The target is the nucleoside deoxyribosyltransferase of Mycobacterium virus Wildcat, possibly only one domain of it. Its site centres on an acidic stretch that runs out of a helix into a loop, with other helices and loops alongside.

Target sequence: MVVYMKTYIAGPMSGIPEYNHPAFNAMAKRLRDVGIDVLNPAEIDAADPHDMPVQPWEFYLRRDLELVAREVDRMVMLPGWRESKGARLEHHVGKALKMEIVYPSRFEEWFEEQQKKAYQYA

The binder was an antibody Fv, with heavy (HC) and light (LC) chains each numbered sequentially. Residues marked HC or LC belong to the binder, and all others to the target.

Starting design: VH: EVQLVESGGGVVQPGGSLRLSCAASGFNFSIYYMSWIRQAPGKGLEWVSGIRGYGGSTYYRDSVKGRFTISRDNSRKTLYLQMNSLRAEDTAVYYCARFTKAFFGKEPKHYWGQGTTVTVSS VL: DIVMTQTPLSLPVTPGEPASISCRSNQDLLNSNGIKNLEWYLQKPGQSPRLLIYKASNRASGVPDRFSGSGAGTDFTLRISRVEAEDVGVYYCMQKLTVLFTFGQGTKVDIK

Predicted structure:
Amino acid sequence: MVVYMKTYIAGPMSGIPEYNHPAFNAMAKRLRDVGIDVLNPAEIDAADPHDMPVQPWEFYLRRDLELVAREVDRMVMLPGWRESKGARLEHHVGKALKMEIVYPSRFEEWFEEQQKKAYQYA
Amino acid sequence: EVQLVESGGGVVQPGGSLRLSCAASGFNFSIYYMSWIRQAPGKGLEWVSGIRGYGGSTYYRDSVKGRFTISRDNSRKTLYLQMNSLRAEDTAVYYCARFTKAFFGKEPKHYWGQGTTVTVSS
Amino acid sequence: DIVMTQTPLSLPVTPGEPASISCRSNQDLLNSNGIKNLEWYLQKPGQSPRLLIYKASNRASGVPDRFSGSGAGTDFTLRISRVEAEDVGVYYCMQKLTVLFTFGQGTKVDIK
């Protein structure tokens, strides 16, 4: 039986236009198009109706690390993740928990593999 | 299409209990902040309770705190409101609602159910 | 809690005339990101509320341009430049600055 894996998208947000949400949402679509279950921080941010008071960075880090530790089996790293303190922390947790981690250099090969798997079971 | 369908309303005596349900479909329920909003006959709208998707933090209007409990079952895509120690002033139509953030010039995508009626009378 | 106060509570109008509804809060609704956390809703008889205006002045999709919102800080206004028969119903302002949303009392707009 195939074990379903929940995949988290990690990457930079601060200092990028629209908090890099277009890149997160594009990756979420790409993953879902091959049948992968996705936790997308950009969608989680948009689904919360409250902007005020502005939460400290630690609030969002606690939220995201709890999700990563409890629910995530695989991590996909967006380009620029090495320059993001939050993404590096999430990556460190993912490594310690022995998650499958997909790096930008492998995207084309990895997605071809996933498309092949999705097609075989369709 | 996003749909919210409430159920569980009815007639109860003061001091009684009811559990309202809201069946959600057409969206990733588990990440969205969800609300109960009520409207007494001939009166205005009153927000009653809300629950975050992530983390499950719950919030209550003071007049219902300690008597009402909001909860969710993400696997069943269902929002609940357990109402205990009901009073005549709790008589209202109860709406399930999803409110979101207005993000990057995009309008919020708010949805309301059709409502379920609760009548508390002797 | 943030208290939202609407005036008037009842507004009889003649079709073709302008209408104006005031909403005041006891607390500034501008957040640290510069967003005015004030929305306007219309509830027509027998229906769930419909979003008209978000961020105090932005019209929601499908809302006619005769509707406009304005204001800042604690004072906000909804205007209907020329009321039509389909505009009857109860109008609410709502703040969503905090997790404890609050509505105004509602303004019932009726044709004379």

Every structure here, and every gain, loss or tie, is a computational estimate rather than a measurement.

At the start, HC Tyr33, HC Phe99 and LC Phe101 gathered around Pro49, while HC Arg52 and HC Lys101 formed salt bridges with Asp48 and Asp51, respectively. HC Ile31 lay against the helix carrying Glu43, Ile44 and Ala47, and HC Tyr54 against Arg63 and Leu67.

## Step 1: HC 28 and 33

Introducing HC asparagine 28 to threonine and HC tyrosine 33 to serine, both in CDR-H1, raised the predicted affinity. HC Asn28 had made no steady contact, whereas the threonine hydrogen-bonded to Arg32 and the backbone of Val38. HC Tyr33 had rested on Pro49 and His50; the serine kept Pro49 and added a backbone-to-backbone hydrogen bond with Ala47.

Nearby, HC Ser30 gained a hydrogen bond to Glu71, HC Tyr32 gained one to Glu43, and HC Ile31 reached Leu39, although HC Lys101 stopped touching Asp48. The whole loop seems to have seated better, but neither change can be credited alone. Both were carried forward.

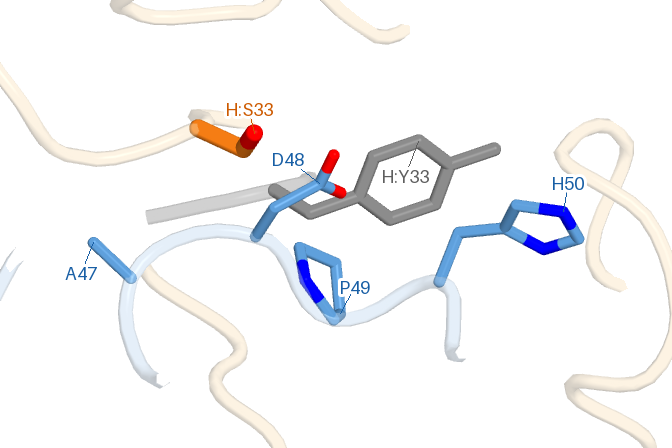
HC tyrosine 33 to serine beside Ala47, Asp48, Pro49 and His50, with the old side chain gray, the new one orange and target residues blue. In every panel, a dashed line is a polar contact in that particular model; some don't hold up in repeat predictions, and the text doesn't count them.

## Step 2: HC 103

With HC phenylalanine 103 changed to threonine, engagement with the target was expected to be preserved. The CDR-H3 ring had lain against His21 and Asp45, and the smaller threonine touched Ala46 instead. An aromatic side chain therefore appeared dispensable here. With nothing gained, the running best stood.

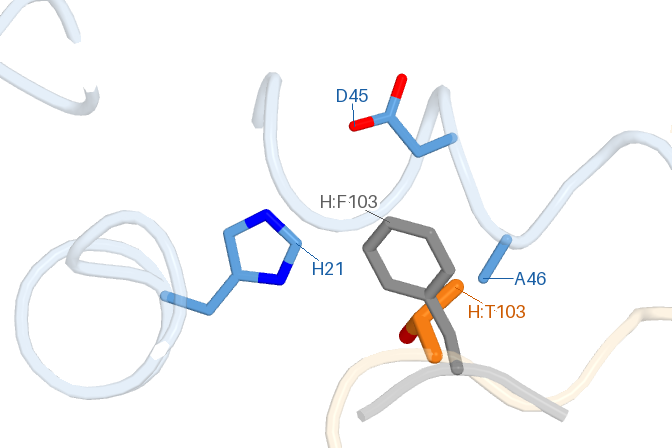
HC phenylalanine 103 to threonine, with His21, Asp45 and Ala46.

## Step 3: HC 104 and 106

Relative to the running best, HC phenylalanine 104 to proline with HC lysine 106 to leucine was predicted to bind about the same. In CDR-H3, HC Phe104 had covered Glu18, Tyr19 and His21, while the proline only grazed Glu18. HC 106 stayed marginal, brushing Asn25 as lysine and His21 and Ala46 as leucine.

Elsewhere, the hydrogen bonds from HC Thr28 and HC Ser30 disappeared, while HC Tyr54 met Phe59, HC Lys101 met Asp48 and LC Asn31 packed against Asp51. These shifts may have offset one another. Neither change was kept.

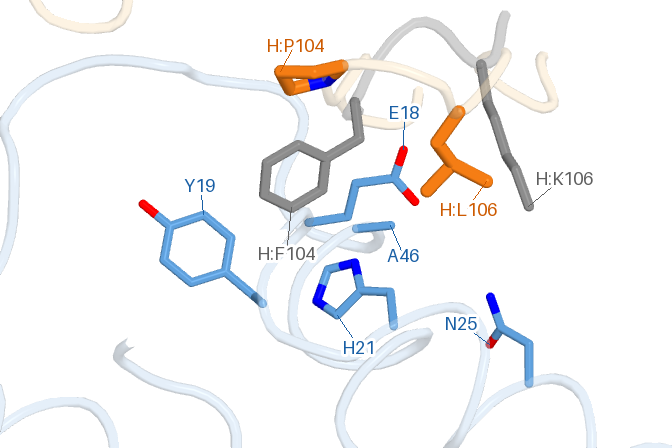
HC phenylalanine 104 to proline and HC lysine 106 to leucine, with Glu18, Tyr19, His21, Asn25 and Ala46.

## Step 4: HC 101

The HC lysine 101 to tyrosine change hurt predicted binding severely. This CDR-H3 lysine had hydrogen-bonded to the backbones of Asp45 and Ala46, packed against Ala46, Pro49 and Asp51, and formed a salt bridge with Asp51. The tyrosine variant could not be placed reliably on the target. A rigid, neutral ring is probably a poor substitute for a flexible, positive side chain among carbonyls and carboxylates. The lysine stayed.

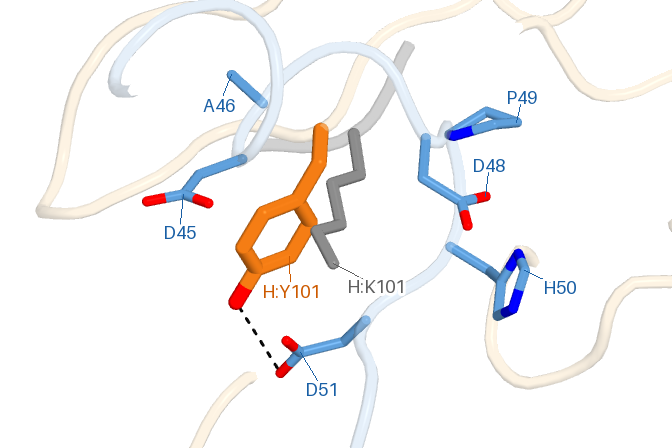
HC lysine 101 to tyrosine, with Asp45, Ala46 and the Asp48 to Asp51 stretch.

## Step 5: HC 33

Introducing HC serine 33 to leucine lowered the predicted affinity. Leucine still touched Pro49 but lacked the backbone hydrogen bond to Ala47. HC Ile31 also lost Leu39, HC Arg52 lost its packing against Asp48, and LC Asn31 lost a hydrogen bond to Asp51. A branched, nonpolar side chain may keep CDR-H1 from settling against this polar stretch. Serine was retained.

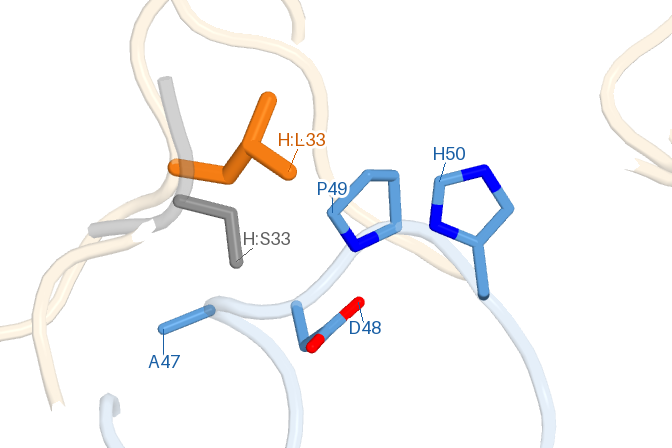
HC serine 33 to leucine, with Ala47, Asp48, Pro49 and His50.

## Step 6: LC 96

When the binder took on LC lysine 96 to glutamate, its modelled engagement was badly impaired. The CDR-L3 lysine had only packed against Pro49, yet without it no dependable complex emerged. That contact hardly explains so large a loss. One possibility is that the reversed charge was repelled by Asp48 and Asp51, on either side of the proline. The change was dropped.

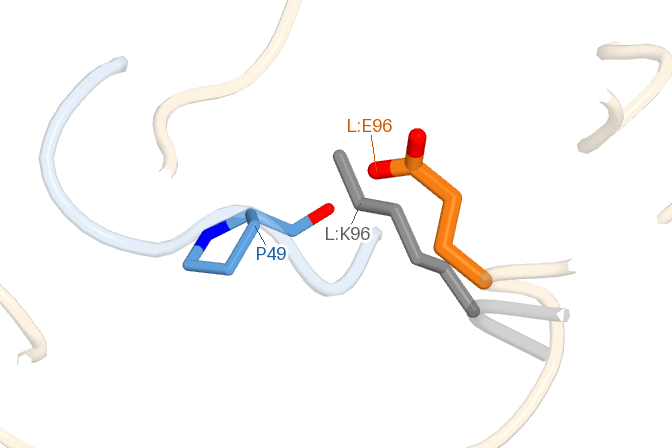
LC lysine 96 to glutamate, with Pro49.

## Step 7: HC 28 and 103

Relative to the running best, HC threonine 28 to isoleucine with HC phenylalanine 103 to arginine was predicted to bind worse. Isoleucine, having no hydroxyl, traded the hydrogen bonds to Arg32 and Val38 for packing against Leu39. HC Ile31 lost Leu39 and Glu43, and HC Tyr32 lost its bond to Glu43.

The arginine replaced ring contacts on His21 and Asp45 with salt bridges to Asp45 and Asp51, and HC Lys101 gained a bond to the His50 backbone. The weakened CDR-H1 contacts may have outweighed these gains, though the changes were not tested separately. Both were discarded.

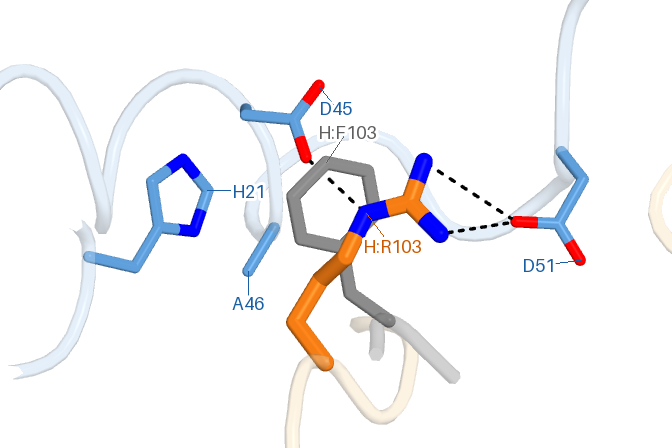
HC phenylalanine 103 to arginine, with His21, Asp45, Ala46 and Asp51.

## Step 8: HC 52

The HC arginine 52 to alanine change sharply hurt predicted binding. The CDR-H2 arginine had lain against Asp48 and formed a salt bridge with it. Alanine has neither the reach nor the charge for this, and the variant had no trustworthy binding mode. As a lone change, it suggested that this arginine was an anchor, and the arginine stayed.

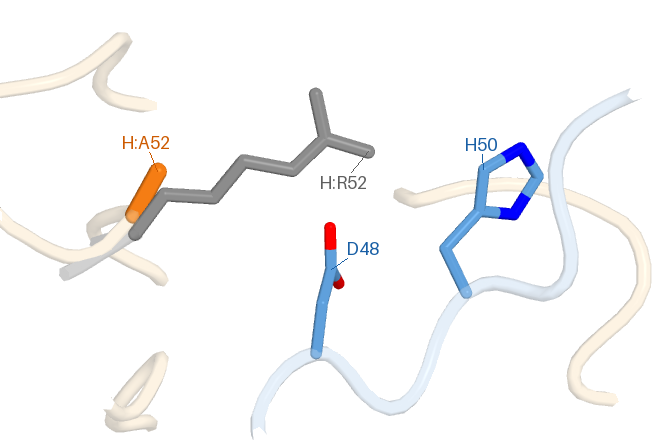
HC arginine 52 to alanine, overlaid on the earlier design's pose, with Asp48 and His50.

## Step 9: HC 52 and 103

Introducing HC arginine 52 to glutamate and HC phenylalanine 103 to tryptophan greatly lowered the predicted affinity. No reliable complex remained to inspect. Glutamate would put a negative charge where arginine had paired with Asp48, and tryptophan a larger ring where phenylalanine had met His21 and Asp45. Given step 8, losing the arginine could account for the result, leaving the effect of tryptophan unknown. Neither was kept.

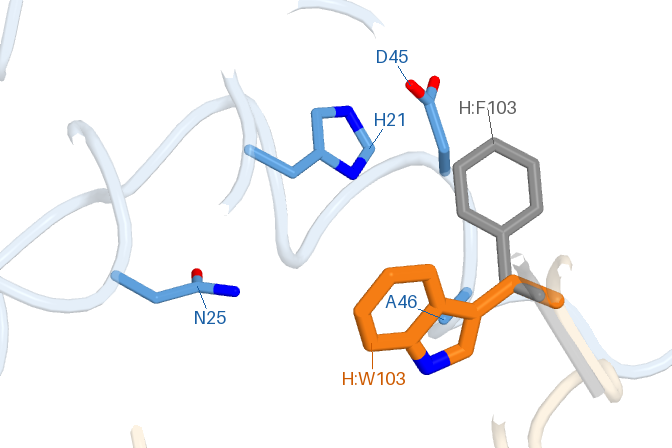
HC phenylalanine 103 to tryptophan, overlaid on the earlier design's pose, with His21, Asn25, Asp45 and Ala46.

## Step 10: HC 33

With HC serine 33 changed to arginine, engagement was expected to hold about level. Arginine kept the Ala47 backbone bond and the Pro49 contact, adding packing and a salt bridge with Asp48. That bridge may have added little because HC Arg52 already paired with Asp48.

Size alone evidently did not govern this position. Serine and arginine both allowed the Ala47 bond, whereas tyrosine and leucine did not, so that bond may be what mattered. The running best kept serine.

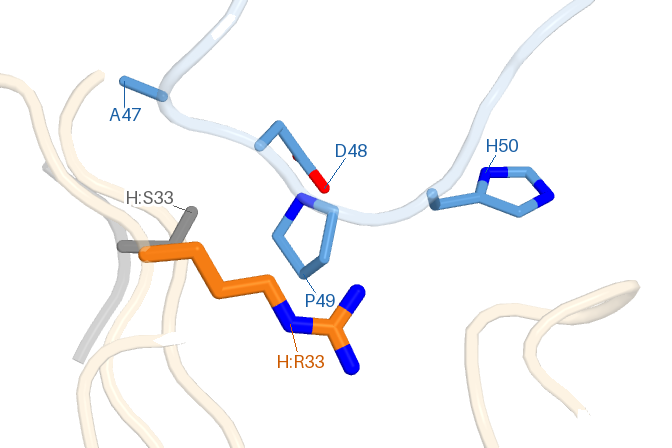
HC serine 33 to arginine, with Ala47, Asp48, Pro49 and His50.

## Step 11: HC 55 and 109

Relative to the running best, HC glycine 55 to proline with HC lysine 109 to glutamate was predicted to bind better. Neither position, in CDR-H2 and CDR-H3 respectively, touched the target steadily before or after, so the contacts do not explain the gain. Proline might stiffen the loop carrying HC Arg52 and HC Tyr54, but this is conjecture. The pair was carried forward.

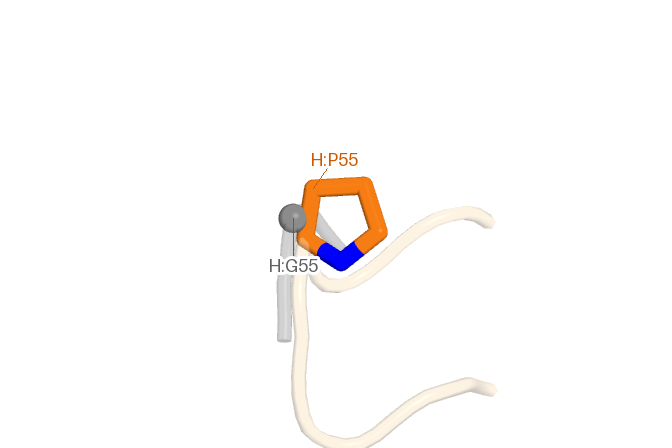
HC glycine 55 to proline, with no target residue close enough to be drawn.

## Step 12: LC 35

The LC isoleucine 35 to asparagine change helped predicted binding. The CDR-L1 isoleucine had merely brushed Asp51, whereas asparagine hydrogen-bonded to it. An amide plausibly suits a carboxylate neighbour better than a hydrocarbon does. HC Lys101 lost its salt bridge with Asp51, which suggests that the lysine's value lay partly in its backbone bonds and packing. The asparagine joined the running best.

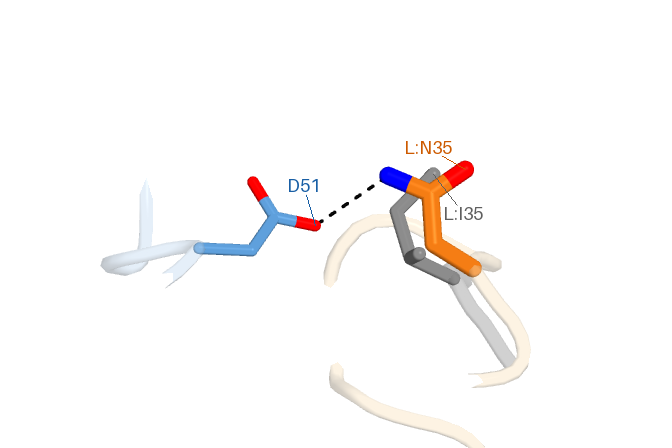
LC isoleucine 35 to asparagine, with Asp51.

## Step 13: HC 32 and 52

Introducing HC tyrosine 32 to leucine and HC arginine 52 to methionine steeply lowered the predicted affinity. The tyrosine had hydrogen-bonded to Glu43 and rested on Ala47, while the arginine had paired with Asp48 and hydrogen-bonded to His50. Neither nonpolar replacement could supply those polar bonds, and the variant found no convincing position on the target. This matched the other losses of HC Arg52, so the cost of the leucine remained uncertain. Both were dropped.

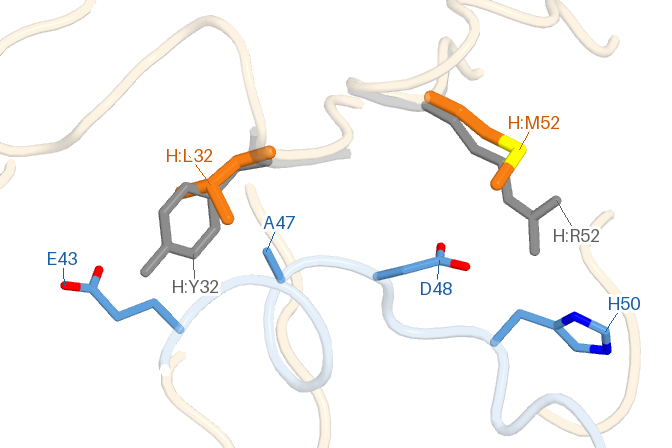
HC arginine 52 to methionine and HC tyrosine 32 to leucine, overlaid on the earlier design's pose, with Glu43, Ala47, Asp48 and His50.

## Step 14: HC 53 and LC 37

When the binder took on HC glycine 53 to arginine and LC asparagine 37 to histidine, its modelled engagement was impaired. The glycine had made no steady contact, while arginine lay against Leu67 and formed a salt bridge with Glu71. In CDR-L1, histidine packed against and hydrogen-bonded to Asp51, which the asparagine had only skimmed.

However, HC Arg52 shifted its packing from Asp48 to His50, and HC Tyr54 lost a hydrogen bond to Glu66 while gaining contact with Phe59. The added bulk may have displaced these CDR-H2 neighbours, although neither change was isolated. Neither was kept.

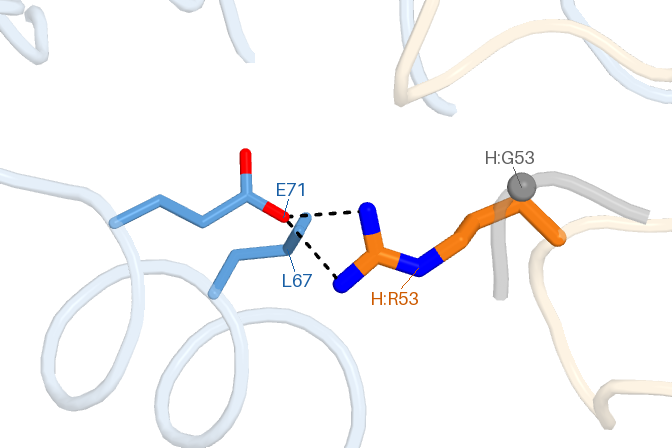
HC glycine 53 to arginine, with Leu67 and Glu71.

## What the target wants

The best design overall came from step 12 and carried HC Thr28, HC Ser33, HC Pro55, HC Glu109 and LC Asn35. It was predicted to bind far better than the start, with a confidently modelled interface.

Final design: VH: EVQLVESGGGVVQPGGSLRLSCAASGFTFSIYSMSWIRQAPGKGLEWVSGIRGYPGSTYYRDSVKGRFTISRDNSRKTLYLQMNSLRAEDTAVYYCARFTKAFFGKEPEHYWGQGTTVTVSS VL: DIVMTQTPLSLPVTPGEPASISCRSNQDLLNSNGNKNLEWYLQKPGQSPRLLIYKASNRASGVPDRFSGSGAGTDFTLRISRVEAEDVGVYYCMQKLTVLFTFGQGTKVDIK

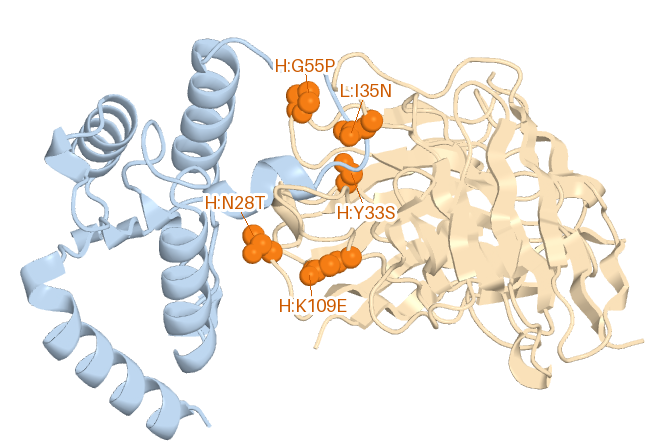
The whole final complex, with the target pale blue, the binder pale orange and side chains that differ from the start as orange spheres.

The predictions favor a binder built around the Asp45 to Asp51 stretch. They favor arginine at HC 52 against Asp48, lysine at HC 101 along the target backbone, and lysine at LC 96 beside Pro49. HC Phe99 and LC Phe101 supplied aromatic packing on Pro49, though neither was varied. Around Asp51, they favor hydrogen-bond donors, as with asparagine at LC 31, 33 and 35.

In CDR-H1, they favor threonine at HC 28 facing Arg32 and Val38, and a residue at HC 33 that allows the Ala47 backbone bond, such as serine. HC Ser30 and HC Tyr32 completed this polar edge. HC Pro55 and HC Glu109 were favored as a pair, for unclear reasons, while the rings at HC 103 and 104 appeared replaceable.

The predictions argue against replacing HC Arg52, placing a ring at HC 101, reversing the charge at LC 96 or putting leucine at HC 33. They also caution against adding salt bridges for their own sake: despite the acidic site, none of the variants whose new arginine formed one was predicted to bind better.